# Antibody mutations at a porin interface

The target is a porin from Vibrionaceae.

Target sequence: MRIEFNIFKSNTQWGVTTHQMNSDILLRNVLTKGKVSDLNLQFSYDEHTSKGTIANSSNQIIGDFLVSF

Starting antibody Fv, numbered sequentially along each chain: VH: QVQLVQSGAEVKKPGASVKVSCKGSGYGSTIVFIHWVRQAPGQRLEWIGEIFPAKSLTYYNQKFKGRVTLTVDISASTAYMELSSLRSEDTAVYYCARSDSSDISLNVFDVWGQGTLVTVSS VL: DVVMTQSPLSLPVTPGEPASISCRSSQSLRDGGVKEELNWYLQKPGQSPQLLIYGVSNRASGVPDRFSGSGSGTDFTLKISRVEAEDVGVYYCMQDSHDPITFGQGTKVEIK

All structures and binding outcomes here are computed predictions, not measurements.

## The heavy chain around target Leu39

Is heavy Lys55→Leu affinity-enhancing, affinity-reducing or affinity-neutral? This CDR-H2 lysine rests against target Leu27 and Leu39 and hydrogen-bonds to Asn40.

Result: Predicted to be strongly affinity-reducing. The candidate cannot be placed reliably on the target. Leucine lacks a polar tip, which may matter here.

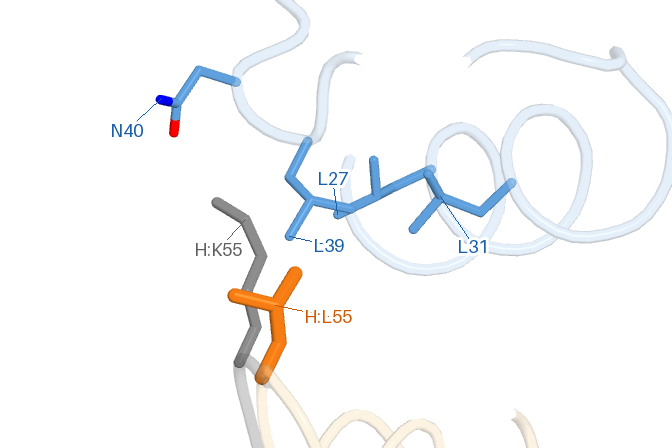
Heavy Lys55→Leu near target Leu27, Leu39 and Asn40, with the old side chain gray, the new one orange and the target's residues blue. Here and below, any dashes link polar atoms that lie close in one sampled model; some don't hold up in repeat predictions, and the text doesn't count them.

How does binding shift, if at all, with heavy Ile31→Leu plus light Gly33→Met? The CDR-H1 isoleucine contacts target Ser37 and Leu39, while the CDR-L1 glycine grazes target Arg2.

Result: Predicted binding hardly shifts, and neither mutation is kept. In an altered pose, heavy Leu31 meets target Leu31, while light Met33 touches target Thr12 and pairs backbones with Gln13. Contacts lost by heavy Phe33 and Tyr59 may offset these gains.

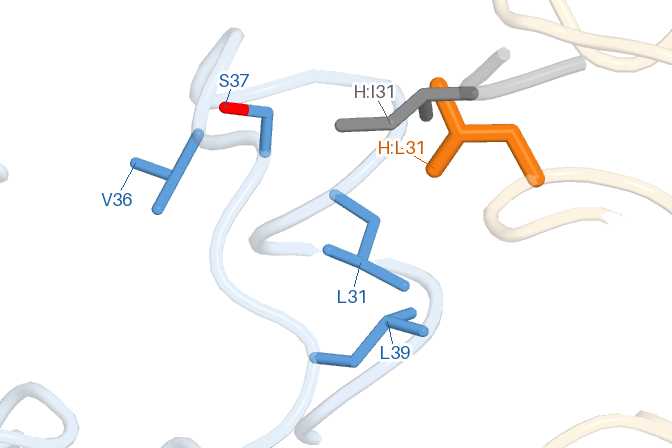
Heavy Ile31→Leu near target Leu31, Ser37 and Leu39.

## The light-chain loops along the target's strands

What do light Asp31→Glu and light Asp99→Gly together do to complex formation? Light Asp31, in CDR-L1, hydrogen-bonds through its backbone to target Arg2. Light Asp99, in CDR-L3, touches target Val16, pairs backbones with Thr17 and forms a salt bridge with Arg28.

Result: Complex formation is predicted to be disfavored, and no dependable pose emerges. Glycine may loosen CDR-L3, but the two mutations' effects cannot be separated.

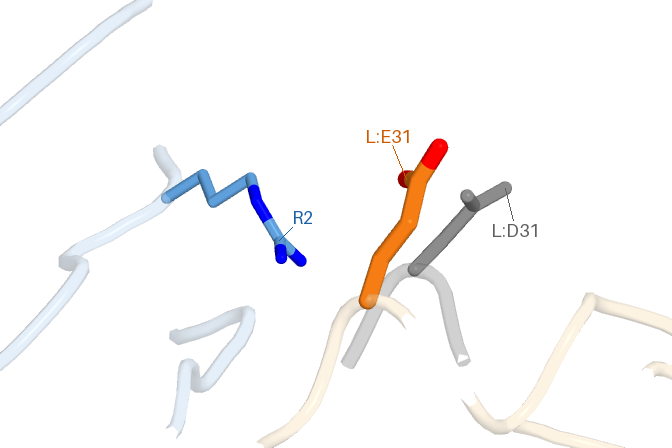
Light Asp31→Glu near target Arg2, with the candidate laid onto the parent's pose.

Does light Asp99→Arg bind better or worse than the parent sequence? It replaces the same aspartate beside target Val16, Thr17 and Arg28.

Result: It is predicted to bind far worse, with no trustworthy pose. A positive charge facing target Arg28 plausibly turns attraction into repulsion.

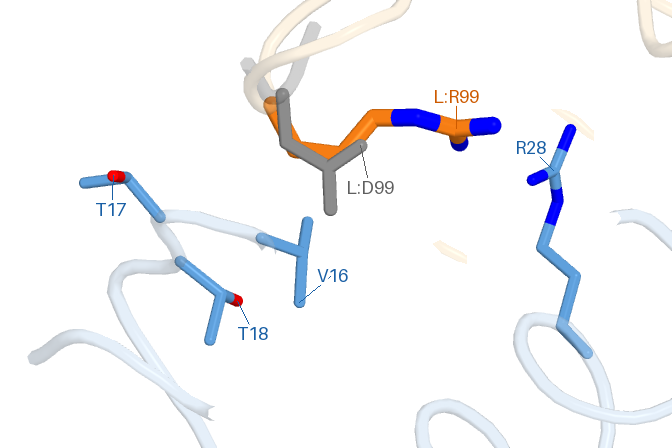
Light Asp99→Arg near target Val16, Thr17, Thr18 and Arg28.

Is complex formation favored or disfavored by light Gly33→Asn? The glycine only brushes target Arg2.

Result: Favored in the prediction, and this candidate becomes the parent sequence. The pose shifts, and the asparagine hydrogen-bonds to the backbone of target Asn11 and Gln13, lies against Thr12 and pairs backbones with Gln13. Its short amide seems well suited to a strand's exposed backbone.

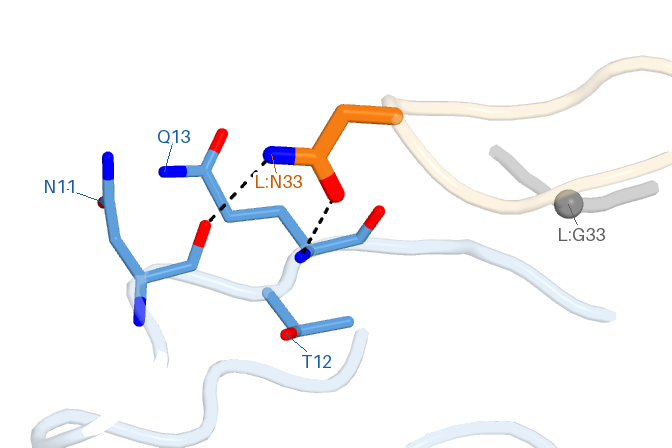
Light Gly33→Asn near target Asn11, Thr12 and Gln13, with the old binder laid onto the new pose.

## CDR-H2 and the target's helix

Is binding enhanced or diminished by heavy Leu57→Ser? In the parent sequence, this leucine lies against target Ser23 and Asp24.

Result: Predicted binding is enhanced, and the mutation is carried forward. The serine hydrogen-bonds to target Asp24, and heavy Tyr59 regains contact with target Arg28. A small hydroxyl probably suits this polar patch better than a hydrophobic branch.

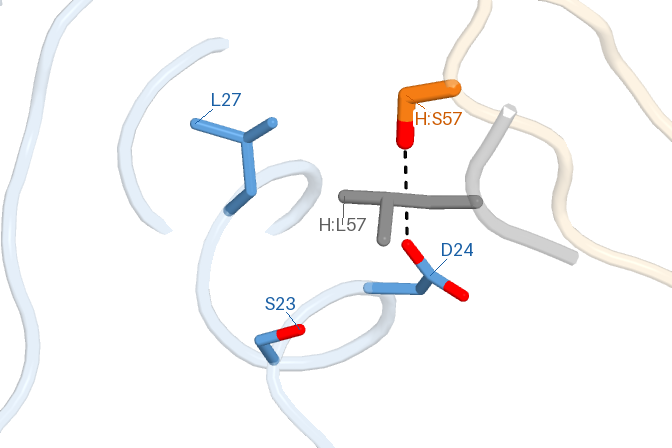
Heavy Leu57→Ser near target Ser23, Asp24 and Leu27.

Is heavy Phe52→Leu affinity-enhancing, affinity-reducing or affinity-neutral? The ring sits against target Leu31 and Leu39.

Result: Predicted to be affinity-enhancing, so it joins the parent sequence. The leucine still contacts target Leu39, while heavy Phe33 and light Asp99 regain their contacts with target Arg28. A smaller hydrophobic group may let its neighbors settle closer.

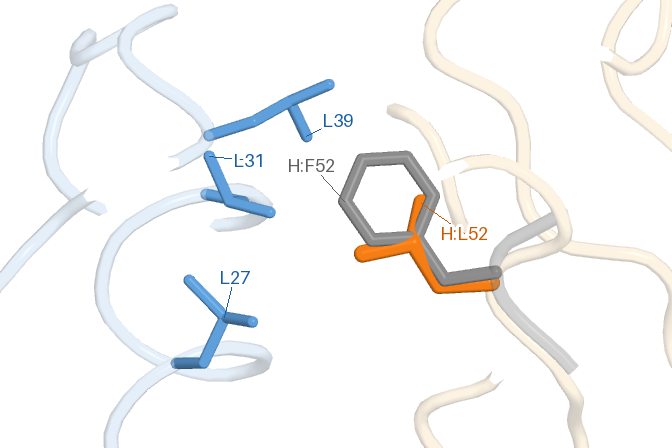
Heavy Phe52→Leu near target Leu27, Leu31 and Leu39.

How does binding shift, if at all, with heavy Tyr59→Phe plus light Glu37→Gln? The tyrosine leans on target Ile25 and Arg28, and the CDR-L1 glutamate skims target Thr32 and Lys33.

Result: Predicted binding shifts upward, and both mutations are kept. The phenylalanine retains those contacts and adds target His19, while the glutamine only grazes target Lys33. Removing a hydroxyl or a charge may make burial less costly, but neither mutation can be credited alone.

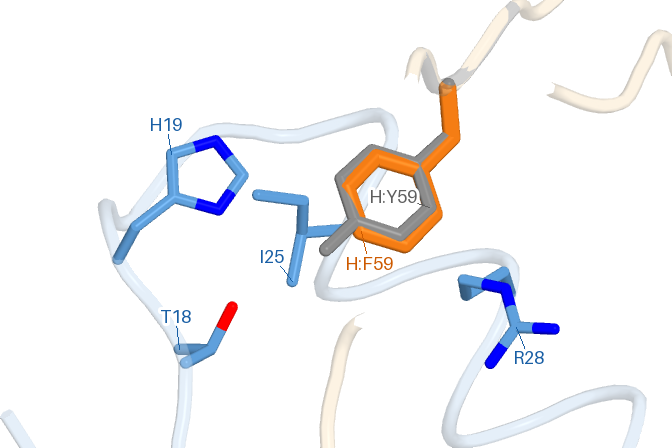
Heavy Tyr59→Phe near target His19, Ile25 and Arg28.

## CDR-L1 and CDR-L3 between strand and helix

What does light Ser97→Arg do to complex formation? The backbone of this CDR-L3 serine hydrogen-bonds to target Lys33.

Result: Complex formation is predicted to be disfavored. The backbone bond survives, but the arginine brings positive charge close to target Lys33. Both repulsion and bulk may contribute.

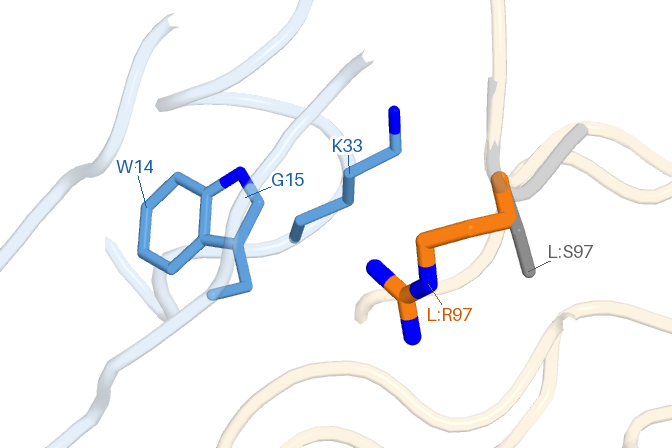
Light Ser97→Arg near target Trp14, Gly15 and Lys33.

Does light His98→Val bind better or worse than the parent sequence? This CDR-L3 histidine rests on target Thr17 and hydrogen-bonds to its backbone.

Result: It is predicted to bind far worse. The valine makes no lasting target contact, and light Gln27 also loses its bond to target Thr17. A short, nonpolar side chain apparently cannot replace histidine's reach and hydrogen bonding.

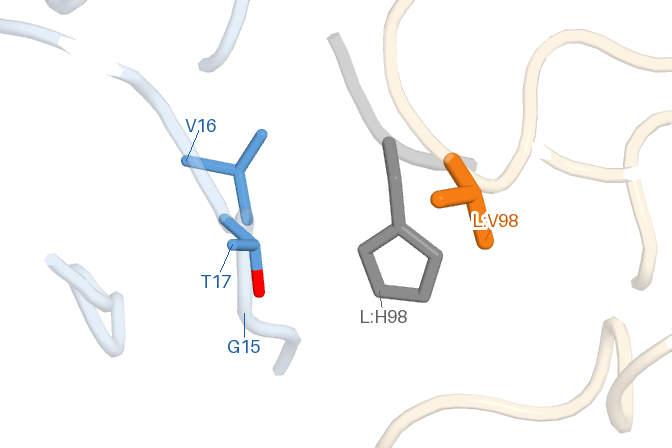
Light His98→Val near target Gly15, Val16 and Thr17.

Is complex formation favored or disfavored by light Asn33→Gln plus light Ser97→Leu? The asparagine engages target Asn11, Thr12 and Gln13, and the serine's backbone bonds to target Lys33.

Result: Disfavored in the prediction. The glutamine keeps the bonds to target Gln13 but loses Asn11 and Thr12. The leucine presses against target Lys33 without the backbone bond, and light Asp99 loses its salt bridge. Either larger side chain could be responsible.

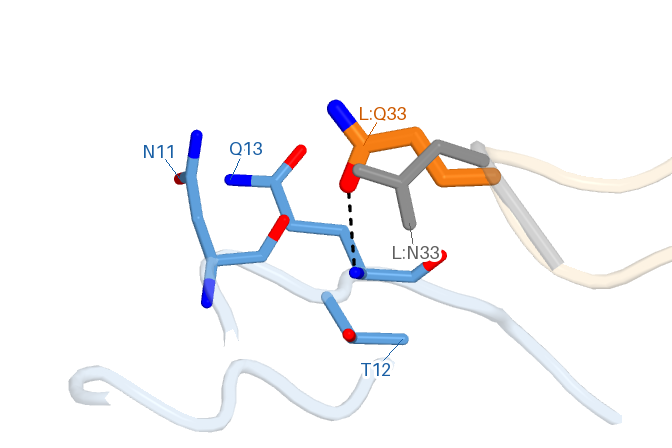
Light Asn33→Gln near target Asn11, Thr12 and Gln13.

Is binding enhanced or diminished by light Asp31→Asn? In the current parent sequence, the aspartate forms a salt bridge with target Arg2, touches Gly15 and hydrogen-bonds to that glycine's backbone.

Result: Predicted binding is diminished. The asparagine keeps the bond to target Gly15 and meets Trp14, but the salt bridge is gone. Since the side chains are similar in size, charge is the likely difference.

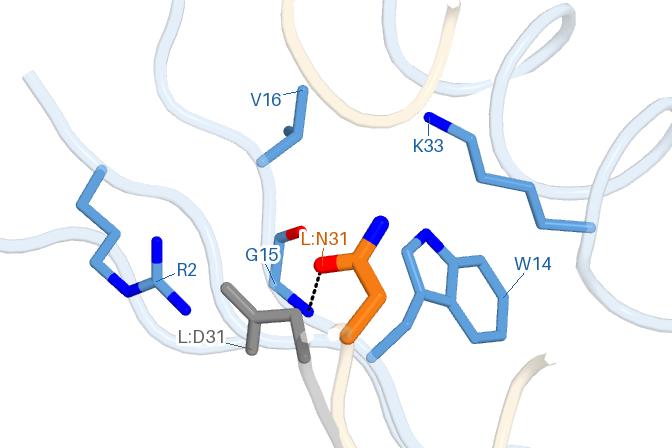
Light Asp31→Asn near target Arg2, Trp14 and Gly15.

Is light Ser97→Ile affinity-enhancing, affinity-reducing or affinity-neutral? The serine's contact is again its backbone bond to target Lys33.

Result: Predicted to be affinity-reducing. That bond remains, but light Asp96 loses its backbone bond to target Lys33, and light Asp99 its salt bridge to target Arg28. Even uncharged bulk appears to disturb this loop.

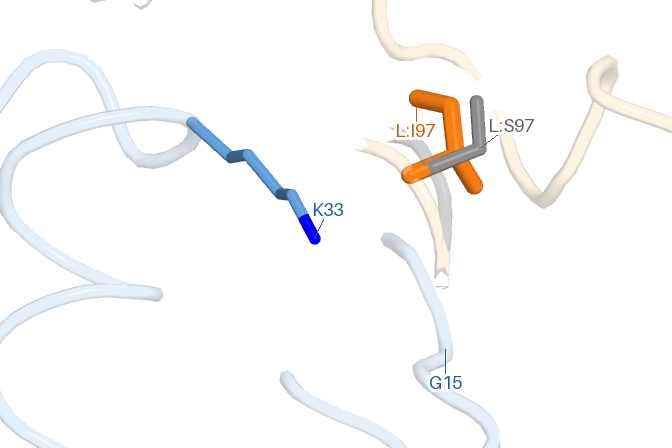
Light Ser97→Ile near target Gly15 and Lys33.

How does binding shift, if at all, with light Asp99→Gln? The aspartate now pairs backbones with target Thr17, touches and hydrogen-bonds to Thr18, and forms a salt bridge with Arg28.

Result: Predicted binding stays about level, and the parent sequence is retained. The glutamine keeps the backbone pairing and hydrogen-bonds to target Asn29, perhaps compensating for the lost Thr18 and Arg28 contacts. Negative charge here seems dispensable in this parent.

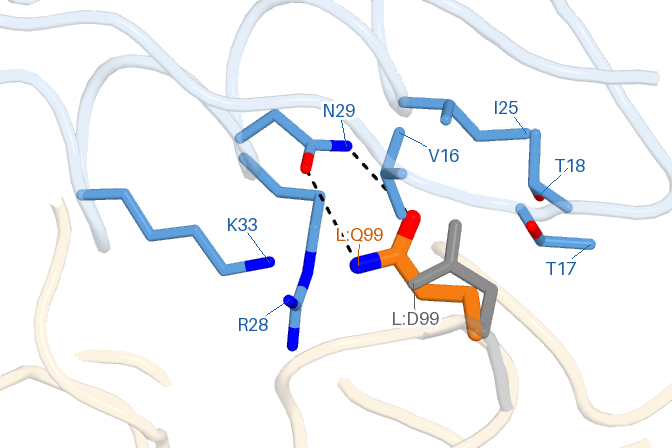
Light Asp99→Gln near target Thr17, Thr18, Arg28 and Asn29.

What does light His98→Thr do to complex formation? The histidine lies against target Thr17 and bonds to its backbone.

Result: Complex formation is predicted to be strongly disfavored. Like valine, threonine finds no stable contact, and the bond from light Gln27 to target Thr17 disappears. Polarity without reach seems insufficient.

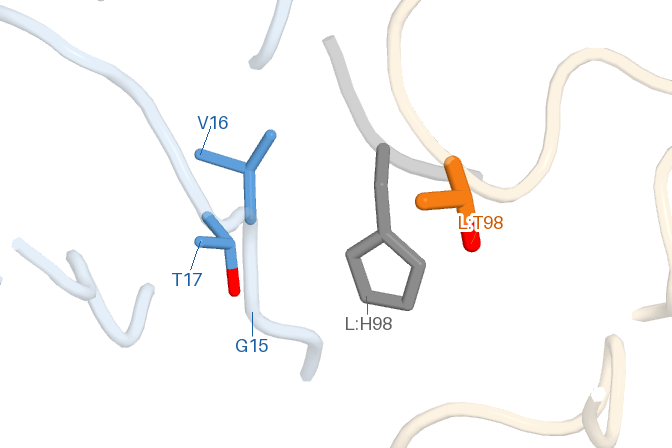
Light His98→Thr near target Gly15, Val16 and Thr17.

## The whole interface

The best design carries heavy Phe52→Leu, Leu57→Ser and Tyr59→Phe, with light Gly33→Asn and Glu37→Gln. It is predicted to bind far better than the start, and its interface is modeled with confidence.

Final sequence: VH: QVQLVQSGAEVKKPGASVKVSCKGSGYGSTIVFIHWVRQAPGQRLEWIGEILPAKSSTFYNQKFKGRVTLTVDISASTAYMELSSLRSEDTAVYYCARSDSSDISLNVFDVWGQGTLVTVSS VL: DVVMTQSPLSLPVTPGEPASISCRSSQSLRDGNVKEQLNWYLQKPGQSPQLLIYGVSNRASGVPDRFSGSGSGTDFTLKISRVEAEDVGVYYCMQDSHDPITFGQGTKVEIK

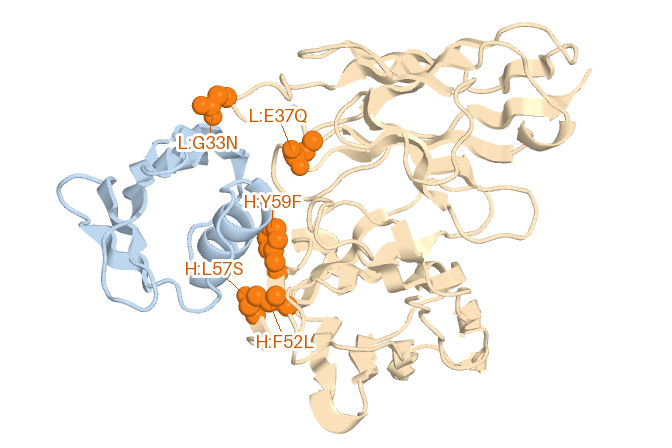
The whole final complex, with the target pale blue, the binder pale orange and the side chains that differ from the start as orange spheres.

Along the target's strands, the predictions favor side chains that reach and hydrogen-bond to the backbone: light Asn33 at target Asn11 and Gln13, and light His98 at target Thr17. They also favor aspartate at light 31, facing target Arg2, and a small serine at light 97. Light 99 accepts aspartate or glutamine.

Around the helix and the following loop, they favor a modest hydrophobic group at heavy 52, a small hydrogen-bond donor at heavy 57 and lysine at heavy 55. Heavy Phe33, Glu50 and Phe59 surround target Arg28, although their individual contributions are untested.

The predictions argue against leucine at heavy 55, bulk at light 97, short branched residues at light 98 and positive charge at light 99.